Reading the interface of a minibinder against an actinomycete deacetylase

The target, a peptidoglycan/xylan/chitin deacetylase (PgdA/CDA1 family): MTAMPLVLMYHSVTKYDDDPLNITVSPDRFAAQLRWLARRGLRGVSMRELMAARRAGTAGRLVGLTFDDGYADFVSEVVPALLRHHFTATVFMVSGRLGGSNEWDAGYPVKPLMDADDLRRVARQGMEVGSHSVVHPSLTSLTGTELRHELTASKAALEEIVDAEVTGFCYPYGHVGAREVAAARGAGYDYACAIWKSEHTGPHALPRTYIGDRDGALRLRAKWMRHRMRWGS

The starting binder: MTFEEYKKKYPEFFKRAKKIAKKMKKNGEIPEDFNLDNPEDFSDFLTLLYVEAKGGVSFEEDGISEEELEKYLKFFL

Co-folded model of the target and the binder:
């Protein structure tokens, strides 16, 4: 497979008044976006499922669904909506902030994070748990020792919680260079997600399409076509 | 290059794109909430125009050729 898969980038799904970081999609909008995928004959899947299907040559109508940070609304809003469509997804968890909040976004709206029981629950419901580092730092600003800690400690902590291998990583802020790619591969991750573009696009810097609360049918069509134009899906 | 730098480098193209968007909003062809000063919206809008142009719709009356659309869309690809 020479083309990149379509992978959607979400963060939080909840009712909100203020979203200065543009990371929140309302539940009604999210439901409409899932219906849009289903009506096009697309199936939303976890990255683990997507990558396995790509290796097997069976990924034609699959779309990766990813959720960054590990907000508690993944349990309450996202998983129920996914299950109504028989979709799966990947949530990338900040392992050092279980049961806490988005401390890395100080000064912005406070969003609660999943705890360990929440992670076990969503994994049993068929969702993939991936790593979003220990404390959500910009990895490119870290020493090599700190970088390795963020990658390996988060993997191990999440694996202990869900009693399964954690094979996926996602770079906080999409900050990734050659060193971070090599470190993620060396830490034993099978894949890693970035943002729309990076200098090191590949299995350990997969591009993703941002999805926001204004993305109705026309914008989703535009984003689908732009992915095909850039990445040749 | 940032989107603000892009707008400064191609001001006449940006102006023509806004004119097309205004006409398309009036005709109900795109949502009223498209804001071309937003880089995500501008990228989506140019993508839609390019797809229409490849399908045979001409924007030459608005001063934009298919070749120009492709050129200016590359920033977002």
């Amino acid at each position: 497979m020479t083309a990149m898969p379509l992978v959607l980038m979400y963060h939080s799904v909840t009712k909100y008044d203020d979203d200065p970081l543009n990371i929140t999609v309302s539940p009604d909008r999210f439901a409409a976006q899932l219906r849009w995928l289903a009506r096009r004959g697309l199936r939303g899947v976890s990255m683990r499922e997507l990558m396995a299907a790509r290796r097997a040559g069976t990924a034609g109508r699959l779309v990766g669904l990813t959720f960054d940070d590990g907000y508690a609304d993944f349990v309450s809003e996202v998983v129920p909506a996914l299950l109504r469509h028989h979709f799966t997804a990947t949530v990338f968890m900040v392992s050092g902030r279980l049961g806490g909040s988005n401390e890395w976004d100080a000064g912005y709206p406070v969003k609660p994070l999943m705890d360990a029981d929440d992670l076990r629950r969503v994994a049993r419901q068929g969702m993939e748990v991936g790593s979003h580092s220990v404390v959500h730092p910009s990895l490119t600003s870290l020493t090599g020792t700190e970088l390795r800690h963020e990658l390996t400690a988060s993997k191990a902590a999440l694996e202990e919680i869900v009693d399964a291998e954690v094979t996926g990583f996602c770079y906080p802020y999409g900050h990734v260079g050659a060193r971070e790619v090599a470190a993620a591969r060396g830490a034993g991750y099978d894949y890693a997600c970035a943002i729309w573009k990076s200098e090191h696009t590949g299995p350990h810097a997969l591009p993703r399409t941002y999805i926001g609360d204004r993305d109705g049918a026309l914008r989703l069509r535009a984003k689908w076509m732009r992915h095909r134009m850039r990445w040749g899906s | 290059m940032t989107f603000e730098e892009y707008k400064k480098k191609y001001p006449e193209f940006f102006k023509r794109a806004k004119k097309i968007a205004k006409k398309m909003k009036k005709n109900g062809e795109i949502p009223e909430d498209f804001n071309l000063d937003n880089p995500e919206d501008f990228s989506d809008f140019l993508t839609l125009l390019y797809v229409e142009a490849k399908g045979g719709v001409s924007f030459e009356e608005d001063g934009i050729s298919e070749e120009e659309l492709e050129k200016y869309l590359k920033f977002f690809l």

The site is a target helix carrying hydrophobic Leu218, Ala222, Met225 and Met229 among basic Arg219, Arg221, Lys223, Arg226 and Arg230, with Lys197 and Arg214 on nearby loops. The binder has 77 residues, so every higher number belongs to the target. All structures and binding outcomes here are computed, not measured. Each round modifies the current lead, initially the starting binder, and is compared with it.

1. L48I + F76I. Leu48, in the binder's third helix, packs against Leu218 and Ala222, while Phe76, in the fourth, makes a backbone hydrogen bond with Trp196. The predicted binding call is weakened, so the lead stays. Ile48 keeps both contacts, but Ile76 only grazes Trp196 and Lys197, and binder Ser43 loses its hydrogen bond to Arg226. Beta-branched isoleucine may fit these helical positions less well.

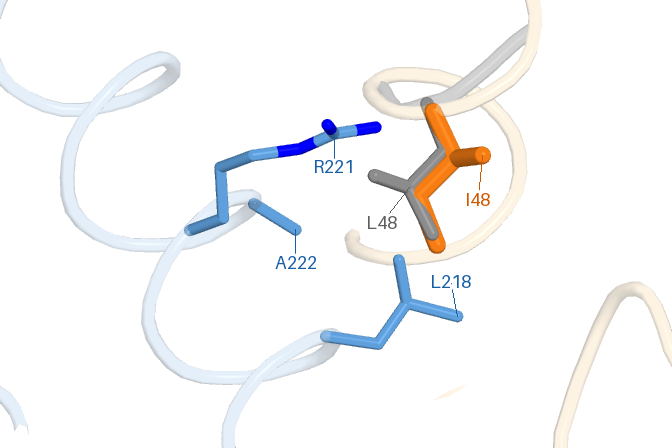
L48I beside target Leu218, Arg221 and Ala222, with the old side chain gray, the new one orange and target residues blue. Throughout, dashed lines are the polar contacts of just the one model drawn; the description keeps to bonds found in a majority of the models.

2. E52D + L77V. Glu52, in helix three, brushes Arg221. The terminal Leu77 rests on Arg226, Met229 and Arg230 and has a backbone hydrogen bond with Arg230. Predicted affinity worsens sharply, and the pair is dropped. No reliable pose emerges. Both side chains get shorter, so lost reach is a possible cause.

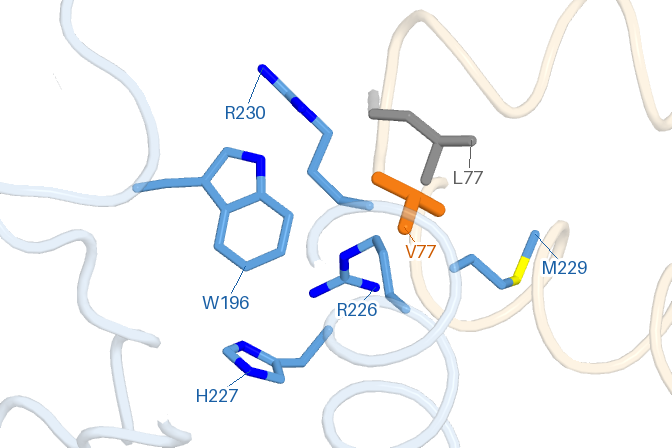
L77V overlaid on the lead's pose, near target Trp196, Arg226, Met229 and Arg230.

3. N38D + L48P. Loop residue Asn38 lies just within reach of Arg214, and Leu48 covers Leu218 and Ala222. The model expects greatly diminished binding, leaving the lead in place. It cannot position this variant with confidence. Proline lacks the amide hydrogen a helix needs, so disruption of helix three is the natural suspect.

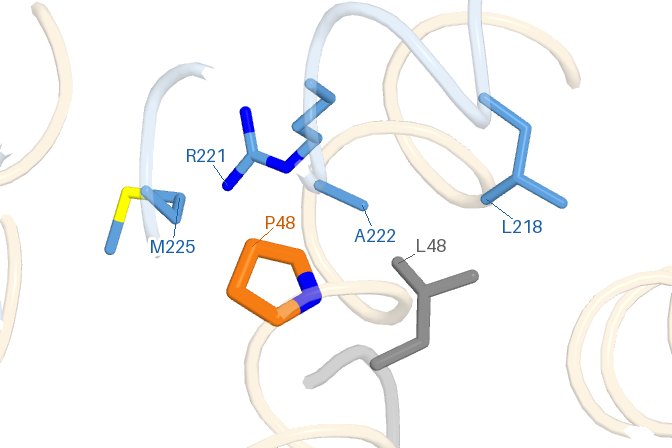
L48P with target Leu218, Arg221, Ala222 and Met225.

4. F75Y + F76D. Phe75, in helix four, skims Lys197, and Phe76 has its backbone bond with Trp196. The computed verdict is a badly impaired binder, which is discarded. Again there is no dependable pose. Making two adjacent aromatic positions more polar may unsettle the binder's last helix.

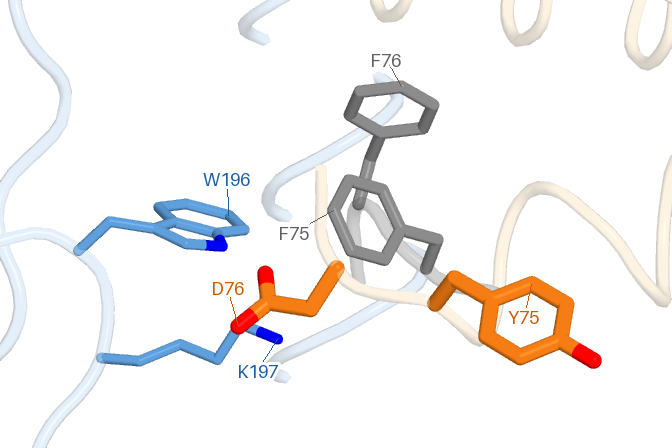
F75Y + F76D overlaid on the lead's pose, beside target Trp196 and Lys197.

5. R16K + D44L. Arg16, in helix two, has no consistent target contact. Asp44, in helix three, packs against Ala222 and Lys223 and forms a salt bridge with Arg226, but sits near the like-charged Asp215. The predicted call is a gain, and this becomes the current lead. Leu44 lies against Arg219, Ala222, Lys223 and Arg226. Binder Glu40 picks up a salt bridge to Arg226, while Leu77 stops packing on that arginine. Leucine probably removes the repulsion and covers the aliphatic stems of the basic residues. Lys16 stays off the interface, though its contribution cannot be separated.

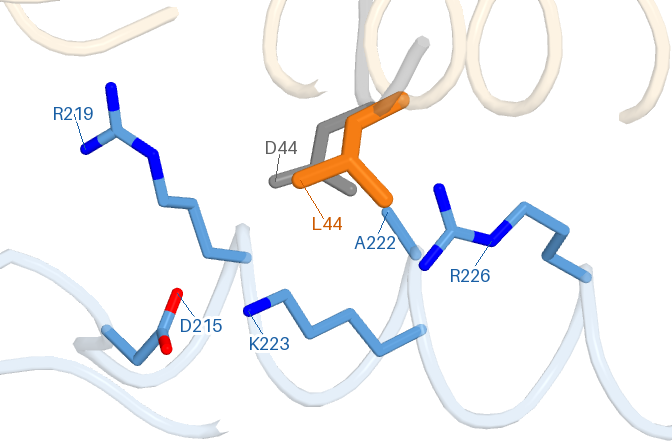
D44L among target Asp215, Arg219, Ala222, Lys223 and Arg226.

6. F76L + L77K. In the new lead, Phe76 only brushes Trp196 and Lys197. Leu77 packs against Met229 and Arg230, with backbone hydrogen bonds to Lys197 and Arg230. The verdict is much reduced predicted binding, so neither change is kept. Leu76 reaches Arg226, but Lys77 retains only a glancing contact with Arg230. A positive side chain probably suits this basic patch poorly.

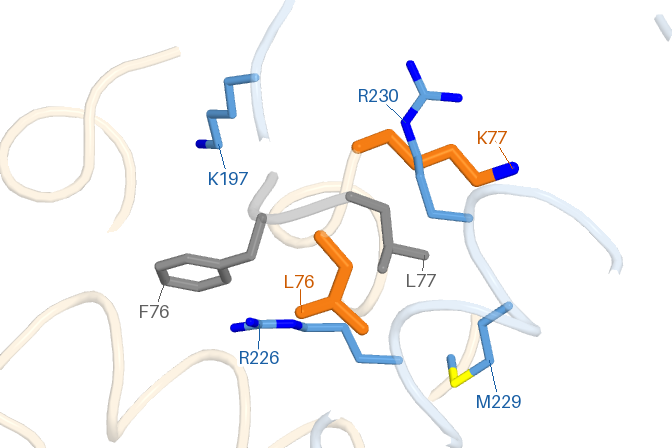
F76L + L77K with target Lys197, Arg226, Met229 and Arg230.

7. E29A + D33W. Both positions are in a binder loop. Glu29 grazes Leu218, while Asp33 has backbone hydrogen bonds with Arg214 and Arg219 and a salt bridge to Arg219. Modelled binding is greatly weakened, and the lead stands. Ala29 still grazes Leu218. Trp33 lies against both arginines without the polar bonds, and binder Phe34 loses Arg219. A new backbone bond from binder Phe76 to Arg230 evidently does not compensate.

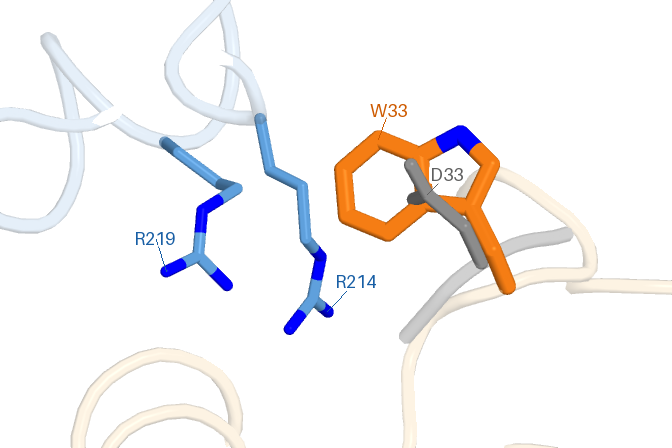
D33W next to target Arg214 and Arg219.

8. F75Y + L77F. Phe75 is marginally in contact with Lys197, and Leu77 holds the end of the binder against Lys197, Met229 and Arg230. Expected affinity falls steeply, so the variant is set aside. Tyr75 has no persistent contact. Phe77 keeps the packing and the Lys197 bond but loses the Arg230 bond, and binder Leu44 comes off Arg219. The bulkier ring may shift how the binder sits.

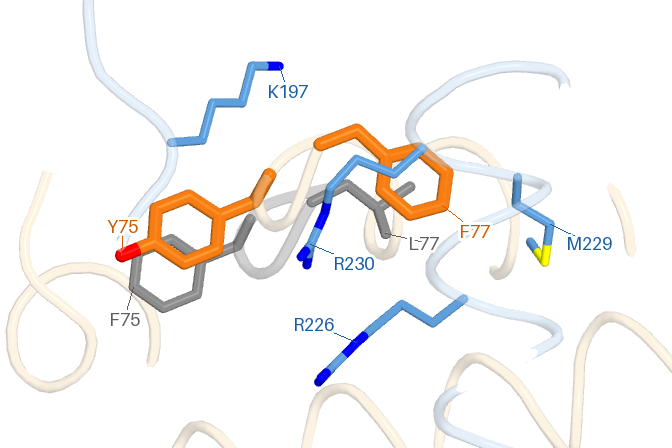
F75Y + L77F with target Lys197, Arg226, Met229 and Arg230.

9. L44Q + L73F. Leu44 spans Arg219, Ala222, Lys223 and Arg226, and Leu73, in helix four, touches Met229. The model expects far poorer binding, and the lead is retained. With no trustworthy pose, I can only suggest that glutamine weakens the central hydrophobic contact or that phenylalanine crowds Met229.

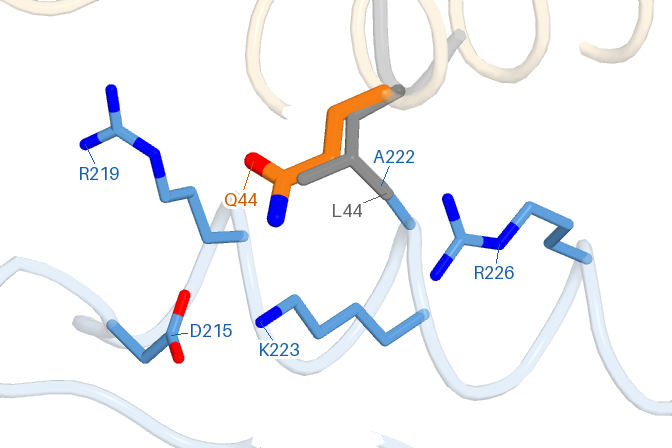
L44Q overlaid on the lead's pose, among target Asp215, Arg219, Ala222, Lys223 and Arg226.

10. Y50W + L77M. Tyr50, in helix three, shares Met229 with Leu77, which also contacts Lys197 and Arg230. The prediction is an impaired binder, and the changes are not carried forward. Trp50 still meets Met229. Met77 keeps its predecessor's packing and adds Arg226, but the Arg230 backbone bond disappears, as does binder Leu44's contact with Arg219. Keeping hydrophobic character apparently does not guarantee the same fit.

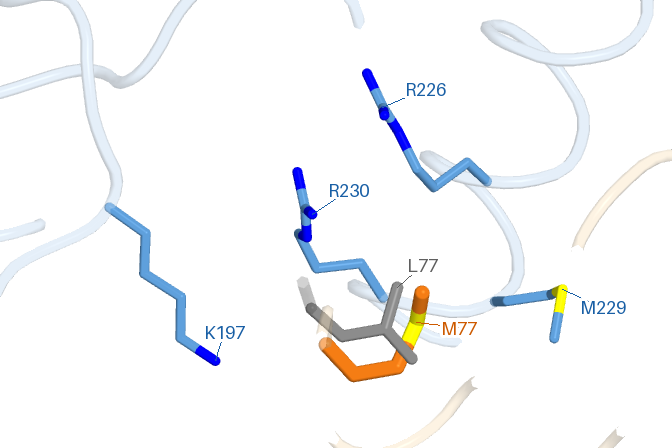
L77M beside target Lys197, Arg226, Met229 and Arg230.

11. L44E + E52D. Leu44 covers Ala222 and its basic neighbors, and in this lead Glu52 forms a salt bridge with Arg221. The computed call is a large loss, so the lead holds. No convincing pose is found. Glu44 would return negative charge to the vicinity of Asp215, and Asp52 may be too short for its bridge. E52D also appears in round 2, so it could contribute to both results.

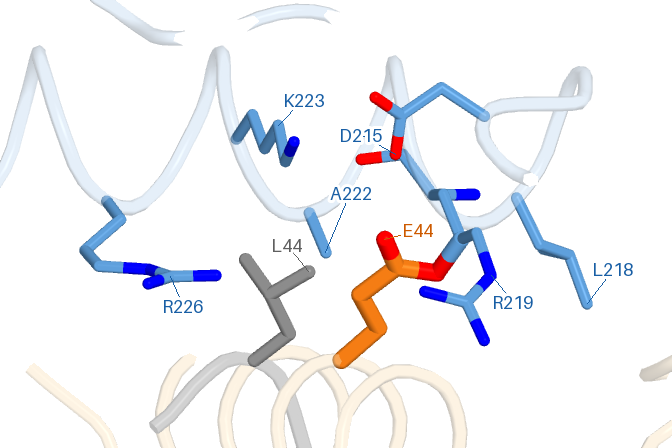
L44E with target Asp215, Leu218, Arg219, Ala222, Lys223 and Arg226.

12. A21L + E29K. Ala21, in helix two, has no regular contact with the target, and Glu29 just brushes Leu218. The verdict is improved predicted binding, making this the current lead. Leu21 remains away from the target and Lys29 still only brushes Leu218, so the contacts do not explain the gain. Better packing or charge balance within the binder is one possibility.

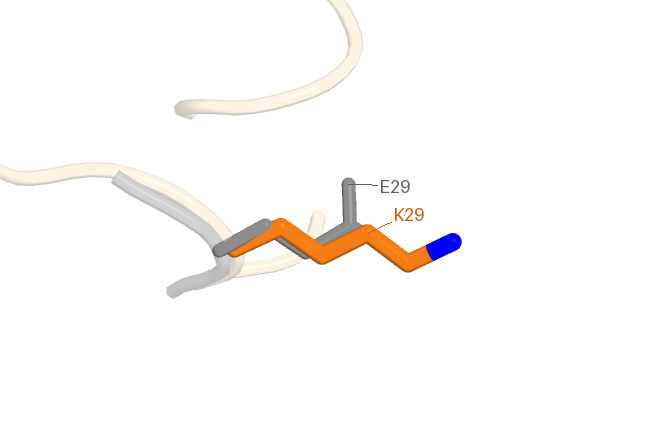
E29K, with no target residue near enough to be drawn.

13. I30L + F34Y. In the binder loop, Ile30 packs against Leu218 and Phe34 against Arg219. Binding is predicted to weaken, and the pair is left behind. Leu30 nearly loses Leu218, while Tyr34 stays on Arg219. Binder Glu32 gains hydrogen bonds to the backbone of Gly216 and Ala217, but the Asp33–Arg219 and Glu40–Lys223 salt bridges go, along with Leu44's packing on Arg219. The loop seems to resettle at the expense of more useful contacts.

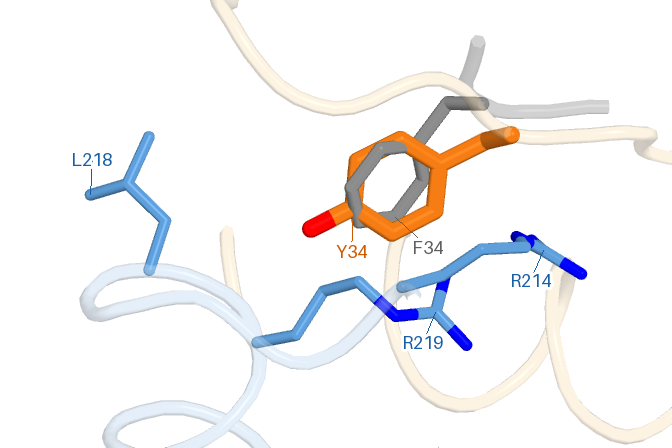
F34Y near target Arg214, Leu218 and Arg219.

14. F34D + Y50S. Phe34 rests on Arg219 and Tyr50 on Met229. Modelled affinity worsens greatly, so the lead is unchanged. Asp34 bridges to Arg214 and Arg219, and binder Asp33 switches its bridge from Arg219 to Arg214. Ser50 hardly reaches Met229, although binder Thr47 now does. Binder Ile30 loses Leu218 and Leu44 loses Arg219. Extra charge pairs apparently cannot replace the packing lost with two aromatic rings.

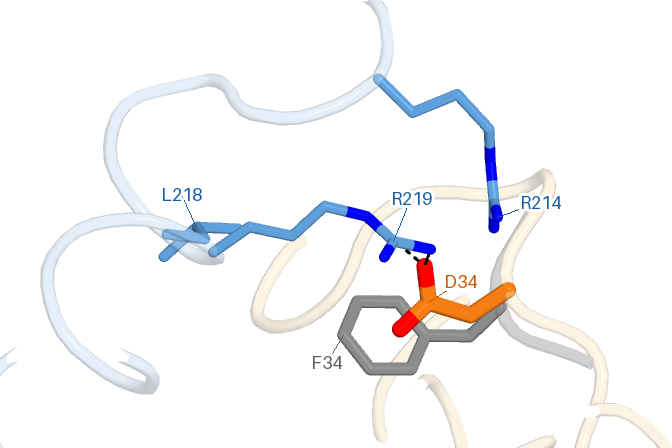
F34D near target Arg214, Leu218 and Arg219.

15. S58D + Y72F. Neither Ser58, in a loop, nor Tyr72, in helix four, makes lasting contact with the target. The model expects essentially unaltered binding, and the existing lead is kept. Asp58 and Phe72 also stay clear of the target, which probably explains the tolerance.

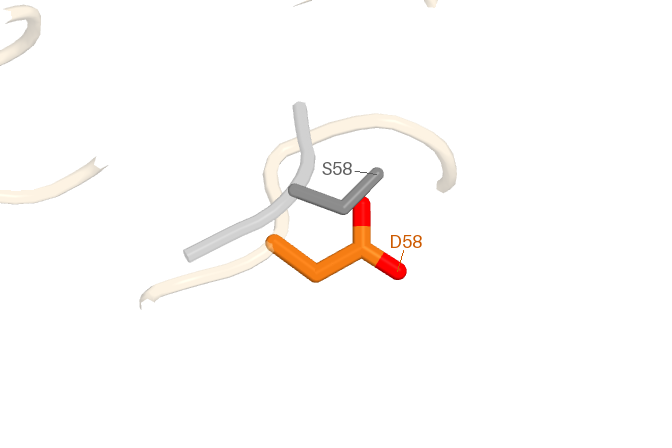
S58D, with no target residue near enough to be drawn.

16. D41N + L44M. Asp41, in helix three, forms salt bridges with Arg214 and Arg219, one turn from Leu44's contact around Ala222. The computed verdict is a severely impaired binder, which is not adopted. Its pose is too uncertain to read. Asparagine removes the charge behind two bridges, a plausible cause, though flexible methionine may also fit less snugly than leucine.

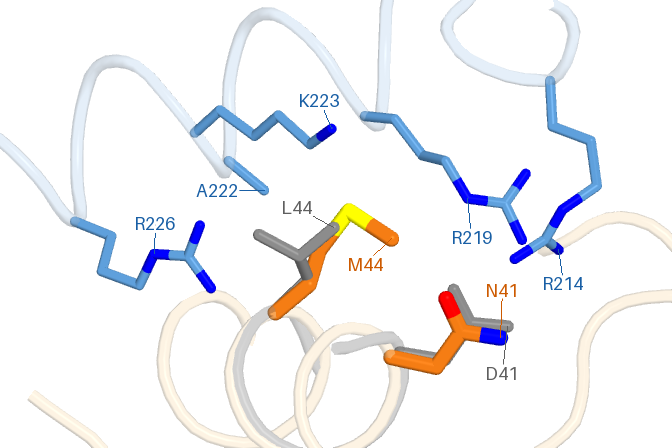
D41N + L44M overlaid on the lead's pose, with target Arg214, Arg219, Ala222, Lys223 and Arg226.

17. F34E + L77Q. Phe34 packs against Arg219, and Leu77 against Met229 and Arg230. The predicted call is a heavy loss, and the lead stays. The model finds no reliable placement, perhaps because hydrophobic contacts at both ends of the site turn polar together.

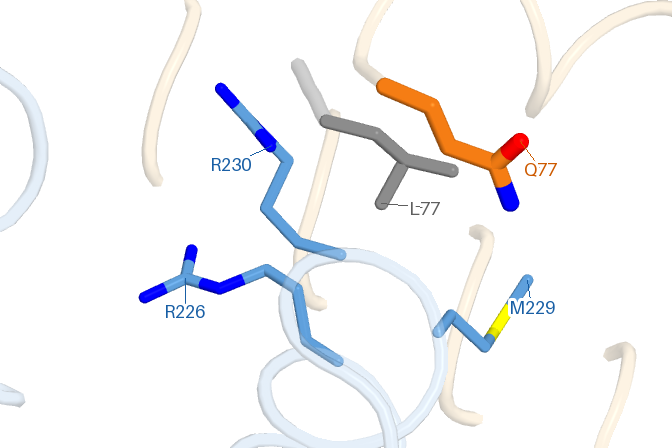
L77Q beside target Arg226, Met229 and Arg230.

The best design is the lead from round 12, carrying R16K + A21L + E29K + D44L: MTFEEYKKKYPEFFKKAKKILKKMKKNGKIPEDFNLDNPEDFSLFLTLLYVEAKGGVSFEEDGISEEELEKYLKFFL

Its modelled interface is confident, and it is predicted to bind far better than the starting binder.

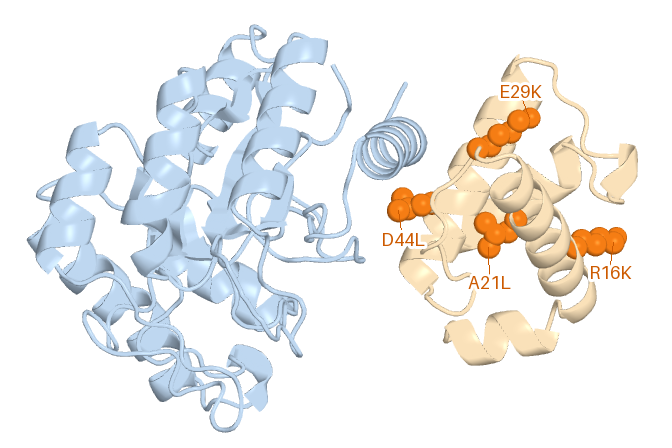
The final complex, with the target pale blue, the binder pale orange and side chains that differ from the start as orange spheres.

For this target, the predictions favor a hydrophobic strip flanked by acidic side chains. On the binder, Leu44 covers Ala222 and the surrounding basic stems. Ile30, Pro31 and Leu48 meet Leu218, Phe34 lies on Arg219, Thr47 and Val51 meet Met225, and Tyr50, Leu73 and Leu77 gather around Met229. Among the polar contacts, Asp33 pairs with Arg219, Asp41 with Arg214 and Arg219, and Glu40 with Lys223 and Arg226, while Ser43 hydrogen bonds to Arg226. The backbone at binder positions 76 and 77 ties down Arg230, with 77 also holding Lys197.

The predictions favor leucine at both 44 and 77 over every alternative tried. They argue against acid at 44 near target Asp215, proline in helix three, shortening Glu52, removing the charge at 33 or 41, and trading hydrophobic contacts for charges just because the site is basic. Since every change comes paired with another, these preferences for individual positions remain inferences.